# An antibody Fv against a heavy-metal-associated domain: notes on a small, acidic site

The target is a heavy-metal-associated domain-containing protein from Bacillota. The site poses two chemical problems at once. Asp27, Asp49 and Glu50 carry negative charge, while Leu25, Leu26, Leu47, Pro48, Ala51, Ala53, Ala54 and Cys55 offer a shallow, greasy surface with few side chains long enough to grip. A binder has to answer the acids and also fit closely against the alanines.

Target sequence: MKRVIEVEGMCCKRCAERAERKLCLLDGVTGAKANFKKGIIFVETTLPDEALAACVTSAGFTVKAIRERRGIFS

Starting Fv, heavy then light chain: VH: QVQLQQSGTELVMPGASVKMSCKASGYTFKNSSIHWVKQRPGQGLEWIGSIEIRSGSTSHNEKFKGKATLTVDESSSTAYMQLSSLTSEDSAVYFCSRSTPRSDAMDYWGQGTSVTVSS VL: DIVLTQSPAILSVSPGERVSFSCRASQNIQIFLHWYQQRTNESPRLIIKYAHLLSSGIPSRFSGSGSGTDFTLSINSVESEDIADYYCQQNRSLPYTFGGGTKLELK

In silico complex, binder last:
């Protein structure tokens, strides 16, 4: 249920905080952490990829890719 | 090519039942949900319910609970809707459509099945 | 049930004009709002997903905006093939509901 969102246009700490806040307001998101230096957002969610993409796009960023994180022990 | 092929036109008597089909092709059927939508002549769209293929779990608009029964035959990639105790209010076109785990939006639609309940 | 109110009922525009379709929800539906096009005697066709995302194969002249309760579908230069009925639909809460539709016609 952990997702990694690769983004463009998230250029500062305020941008990262805006992305985190918008994602955490969605029903079905239990956590979000953005790293603006790497251009990625980690999200804990059951929502479909396209719902996440729409939310991030509405915050003013471009979504490059969304992928799942697998468990480390495999 | 994703396709949803629906069964043909139904002309039925009041009080009868009909069972219509929605055959899916061009994608992995069991990883989807099939939605059913009603459209009366000159009117808008009304969501009836949906069935998640893998689990068989259904959701209904309360208005249609007891009226519409949703089932699936996974081996034939076919979803079914049965309408019971038909009245003239049930005369409409009925669409099936799909959604997938990537998106909950209804991205592909069947051509519709027209039901006419004789008065 | 969540009521979606579309306005106006009919939009009449000249080719090449910009047009906007309004959809208002009776309660907060966040981004869980989708737009469909239905031409005469055809099935609905998904245009916009989650208020903003253009569906595959839909021309870039279509766009969506809004969140919460107020949503807009826009066509920045109307073409004759765009003559259709347009519906918004929410899937935030069961039962899923559609707006009453807006008919687009050309002058």

Residues are numbered sequentially along each chain. Structures and outcomes alike are computational estimates from predicted complexes; nothing here has been measured.

In the starting model, the heavy chain reaches Asp49 and Glu50 through its third loop (CDR-H3). The light chain covers the leucines, alanines and Asp27. Each mutant below is built on the template, meaning the best design so far.

## Heavy-chain Asp104Lys

The Asp104Lys variant is thought to leave this binder better able to bind the target, and it becomes the template. Heavy-chain Asp104, in CDR-H3, only grazes target Pro48; Lys104 rests firmly against it. Exchanging a negative for a positive charge probably also suits a site rich in acids.

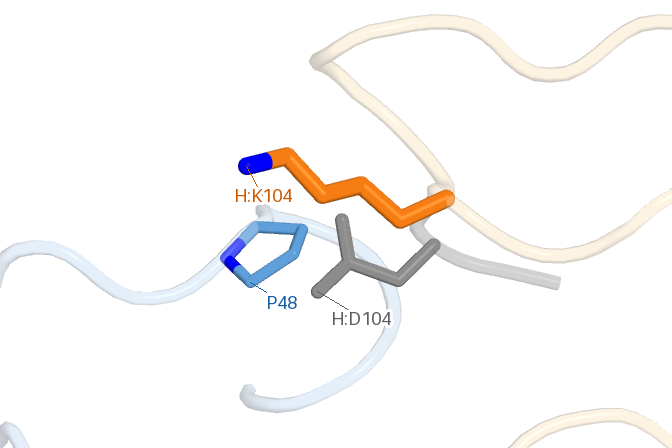
Heavy-chain Asp104Lys beside target Pro48, with the old side chain in gray, the new one in orange and the target in blue. These views use one predicted model apiece and draw its polar contacts as dashes; a bond that most other predictions lack is treated as absent in the text.

## Heavy-chain Pro101Gln + light-chain Tyr50Met

As a result of Pro101Gln + Tyr50Met, much affinity toward the target is predicted to be lost, and the template stands. Heavy-chain Pro101 has only a glancing contact with Pro48, whereas light-chain Tyr50, in CDR-L2, lies across Glu50, Ala51 and Ala54. The mutant's pose is too uncertain to read new contacts. Losing the aromatic ring may matter, but the pair cannot be separated.

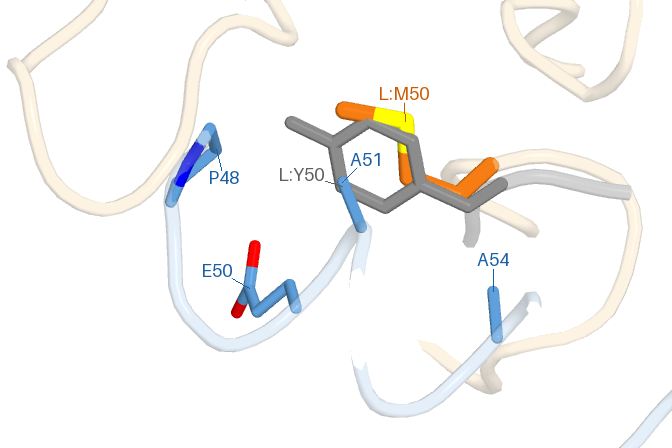
Light-chain Tyr50Met near target Pro48, Glu50, Ala51 and Ala54.

## Heavy-chain Ser103Gly + light-chain Ile31Ser

Relative to the template, Ser103Gly + Ile31Ser is predicted to make the interaction with the target far weaker, so neither replacement is kept. Heavy-chain Ser103 hydrogen-bonds to Glu50, and light-chain Ile31, in CDR-L1, sits against Leu26, Ala51 and Cys55. Glycine has no hydroxyl and serine is a poor greasy filler, so either change could hurt. The model offers no reliable pose to decide between them.

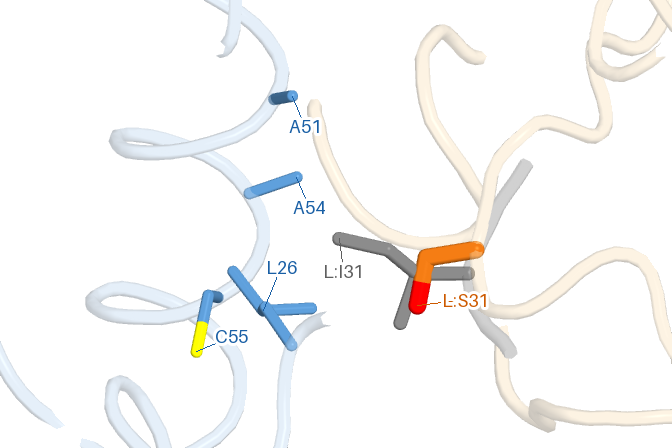
Light-chain Ile31Ser near target Leu26, Ala51, Ala54 and Cys55.

## Heavy-chain Ser103Pro + light-chain His52Tyr

Computed for Ser103Pro + His52Tyr: much weaker binding to the target; the template is unchanged. Proline cannot supply the side-chain hydrogen bond that Ser103 makes to Glu50. Light-chain His52, in CDR-L2, touches Ser58, and the larger tyrosine may fit less well there. With the new pose unresolved, the blame stays shared.

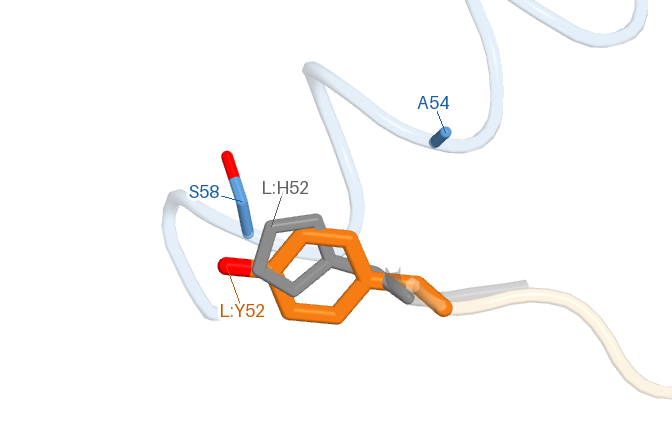
Light-chain His52Tyr near target Ala54 and Ser58.

## Heavy-chain Pro101Val

The Pro101Val variant is predicted to bind the target worse, and it is set aside. Proline and valine alike make only a slight contact with Pro48, so the contacts do not explain the loss.

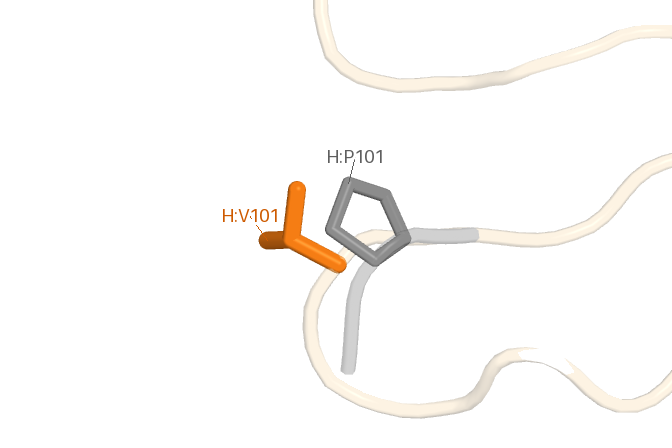
Heavy-chain Pro101Val, with no target residue close enough to be drawn.

## Heavy-chain Pro101Gly + light-chain Gln30Ile

The Pro101Gly + Gln30Ile variant is thought to leave this binder far less able to bind the target, and the template carries on. Light-chain Gln30, in CDR-L1, uses its side chain to hydrogen-bond to the backbone of Leu25 and Asp27 while lying against Leu26 and Asp27. Isoleucine can make no such hydrogen bonds, a likely cost. Pro101Gly may contribute too, and no dependable pose emerges to settle it.

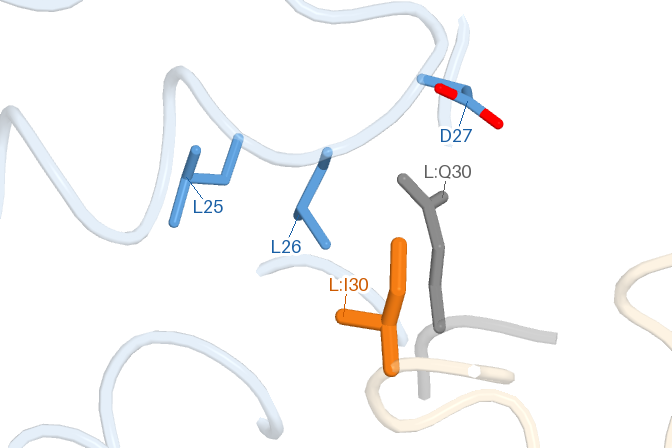
Light-chain Gln30Ile near target Leu25, Leu26 and Asp27.

## Light-chain Ile31Ala + light-chain Tyr50Asn

As a result of Ile31Ala + Tyr50Asn, affinity toward the target is predicted to fall sharply, and the template is retained. Ile31 fills space beside Leu26, Ala51 and Cys55; Tyr50 spans Glu50, Ala51 and Ala54. Both replacements are smaller, and probably cover less of this shallow surface. The new arrangement is not predicted with confidence, and the two effects remain entangled.

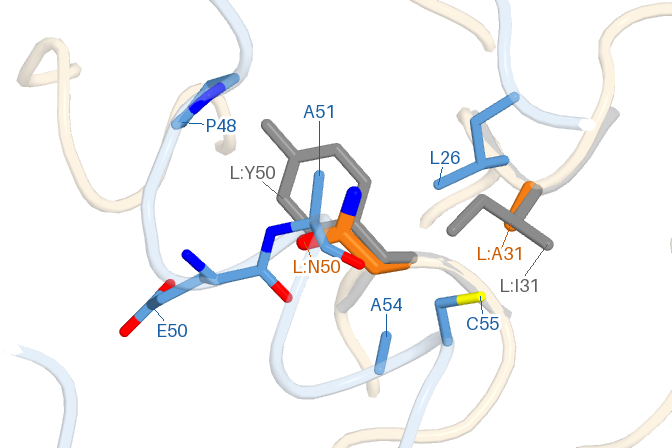
Light-chain Ile31Ala and Tyr50Asn, laid onto the earlier design's pose, near target Leu26, Pro48, Glu50, Ala51, Ala54 and Cys55.

## Light-chain Arg92Tyr

Relative to the template, Arg92Tyr is predicted to make the interaction with the target stronger, and it is carried forward. Light-chain Arg92, in CDR-L3, forms a salt bridge with Asp27. Tyr92 replaces it with a hydrogen bond, and neighbouring Gln30 gains a hydrogen bond to the same aspartate. Two neutral polar partners may serve Asp27 better than one charged one.

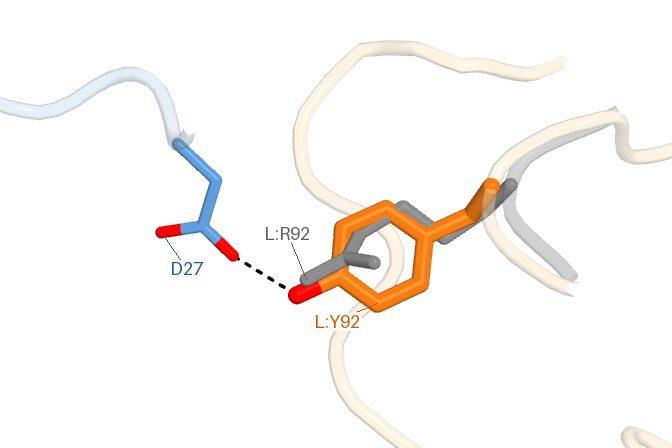
Light-chain Arg92Tyr beside target Asp27.

## Heavy-chain Lys104Met

Computed for Lys104Met: weaker binding to the target, so Lys104 stays in the template. Methionine still lies against Pro48, as lysine does. What disappears is the positive charge, and that loss plausibly matters near Asp49 and Glu50.

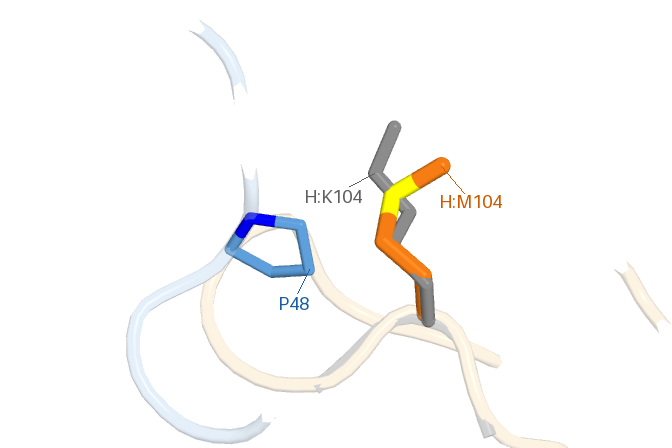
Heavy-chain Lys104Met beside target Pro48.

## Heavy-chain Arg102Leu + light-chain Leu53Gly

The Arg102Leu + Leu53Gly variant is predicted to bind the target far worse, and neither replacement is adopted. Heavy-chain Arg102 pairs its charge with Asp49, and its backbone hydrogen-bonds to Asp49 and Glu50. Leu102 still touches Asp49 and keeps the backbone bond to Glu50, but has no charge to offer. Light-chain Leu53, in CDR-L2, covers Glu50, Ala53 and Ala54; Gly53 holds no steady contact. Either loss could be responsible.

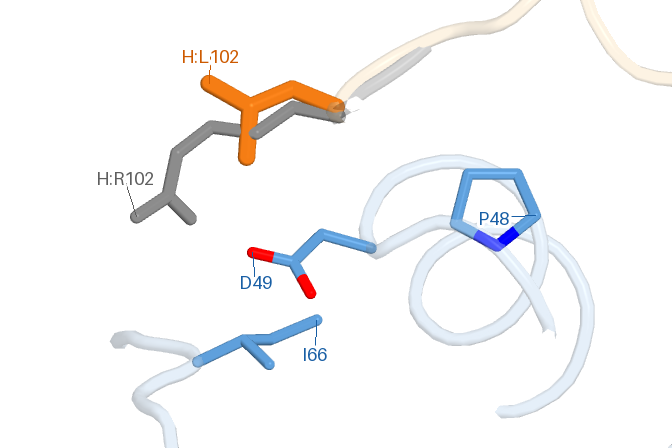
Heavy-chain Arg102Leu near target Pro48, Asp49 and Ile66.

## Light-chain Ile31Leu + light-chain His52Asn

The Ile31Leu + His52Asn variant is thought to leave this binder better able to bind the target, and both replacements enter the template. Leu31 keeps its contact with Ala54 and Cys55 but gives up Leu26 and Ala51. Asn52 trades Ser58 for Ala54 and Thr57, and its side chain hydrogen-bonds to the backbone of Ala54. That new bond is a plausible source of the gain, though the pair is untested apart.

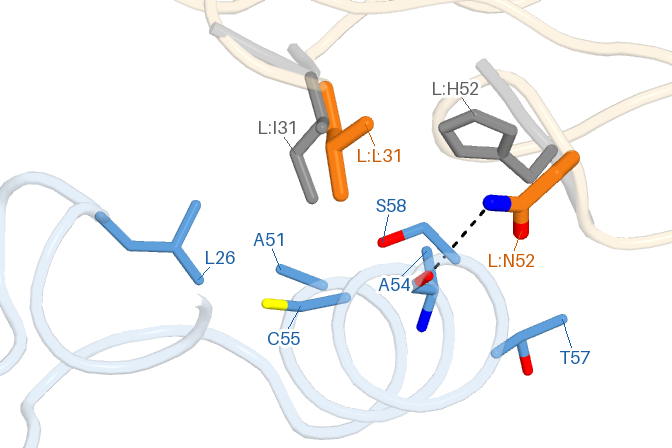
Light-chain Ile31Leu and His52Asn near target Leu26, Ala51, Ala54, Cys55, Thr57 and Ser58.

## Heavy-chain Ser103Arg

As a result of Ser103Arg, much affinity toward the target is predicted to be lost, and the template keeps its serine. Arg103 still lies against Glu50, but serine's hydrogen bond is gone, and so is the backbone bond from neighbouring Arg102 to Glu50. Added positive charge apparently does not compensate for those losses.

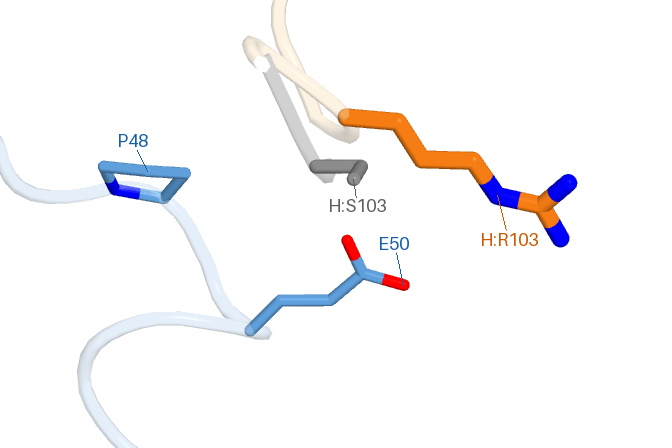
Heavy-chain Ser103Arg near target Pro48 and Glu50.

## Heavy-chain Ser99Asp + heavy-chain Pro101Asp

Relative to the template, Ser99Asp + Pro101Asp is predicted to make the interaction with the target neither stronger nor weaker, and the template is left as it is. Position 99 has no steady target contact before or after, and position 101 still only skims Pro48. With so little contact to lose, a neutral result is reasonable, although Pro101Val fares worse from a similar contact.

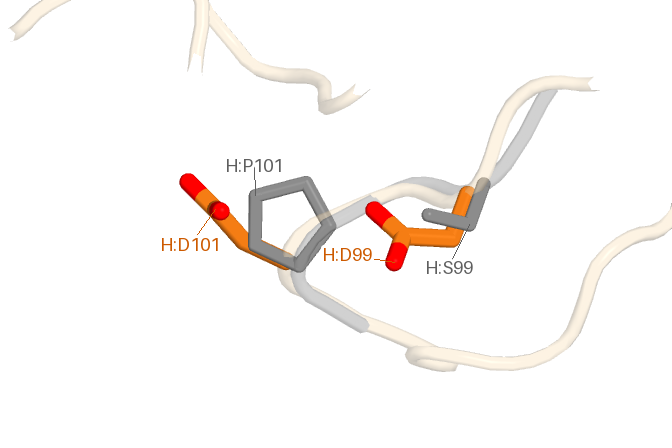
Heavy-chain Ser99Asp and Pro101Asp, with no target residue close enough to be drawn.

## Heavy-chain Ile34Thr

Computed for Ile34Thr: essentially unaltered binding to the target, and the template stays put. Heavy-chain residue 34, in CDR-H1, makes no steady target contact as isoleucine or as threonine, which fits the flat result.

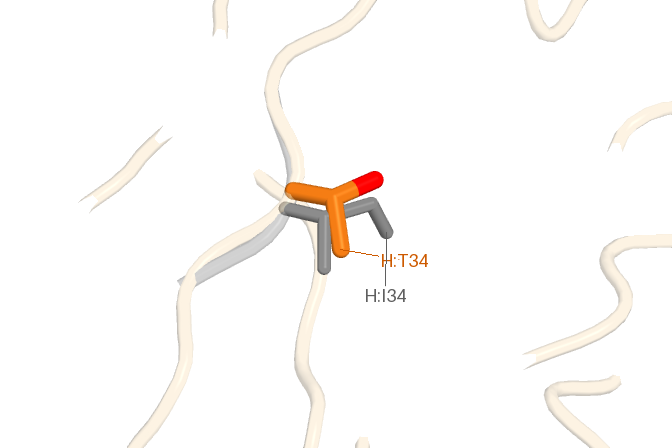
Heavy-chain Ile34Thr, with no target residue close enough to be drawn.

## Light-chain Gln30Leu

The Gln30Leu variant is predicted to bind the target far worse, and Gln30 remains. Leu30 still rests on Leu26 and Asp27, but every hydrogen bond to Leu25 and Asp27 is gone. Here the replacement stands alone, so the loss points to glutamine's polar group rather than its bulk.

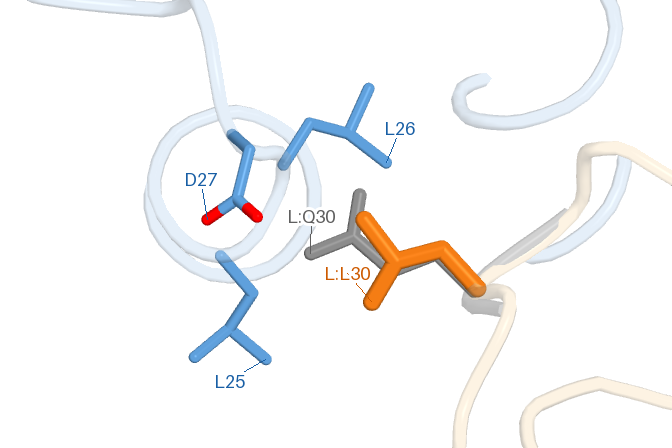
Light-chain Gln30Leu near target Leu25, Leu26 and Asp27.

## The best design

The best design carries heavy-chain Asp104Lys and light-chain Arg92Tyr, Ile31Leu and His52Asn. It is predicted to bind far better than the starting Fv, and its modelled interface is confident.

Final Fv, heavy then light chain: VH: QVQLQQSGTELVMPGASVKMSCKASGYTFKNSSIHWVKQRPGQGLEWIGSIEIRSGSTSHNEKFKGKATLTVDESSSTAYMQLSSLTSEDSAVYFCSRSTPRSKAMDYWGQGTSVTVSS VL: DIVLTQSPAILSVSPGERVSFSCRASQNIQLFLHWYQQRTNESPRLIIKYANLLSSGIPSRFSGSGSGTDFTLSINSVESEDIADYYCQQNYSLPYTFGGGTKLELK

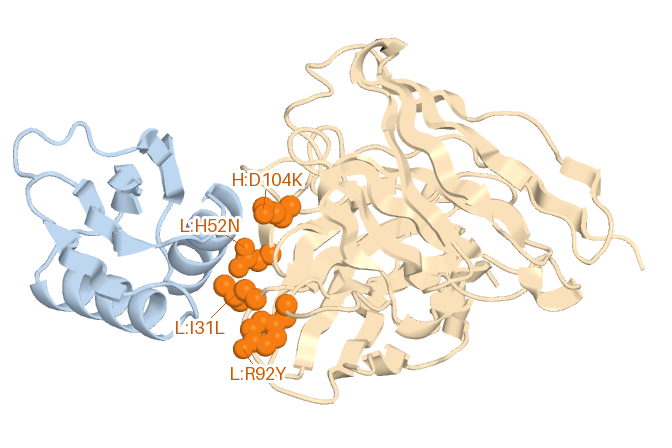
The whole final complex, target in pale blue and binder in pale orange, with the side chains that differ from the start shown as orange spheres.

## What this target wants from a binder

The predictions favor a heavy-chain third loop that answers the acids precisely. Position 104 does best with lysine, which combines contact with Pro48 and positive charge; aspartate and methionine both rank lower. Position 103 favors a small hydroxyl side chain for Glu50. Arginine fails there on its own, while glycine and proline fail only in company. Arg102 appears useful for its charge toward Asp49, but its one replacement was paired.

On the light chain, position 30 needs a side chain that can hydrogen-bond to Leu25 and Asp27, and a purely greasy one is best avoided. Position 92 favors tyrosine over arginine, so an acid on the target need not be met by a full charge.

Against the alanines, the evidence is suggestive rather than clean. Position 31 seems to want a sizeable greasy side chain, position 50 an aromatic one, position 52 a compact polar one and position 53 leucine, yet every test of these came with a partner. Phe32, against Leu47, and Lys49, paired with Glu50, are untested but contribute in the model.

Heavy-chain positions 34 and 99 seem tolerant, having no steady contact. Position 101 deserves more caution, since valine costs predicted affinity for reasons the contacts do not show.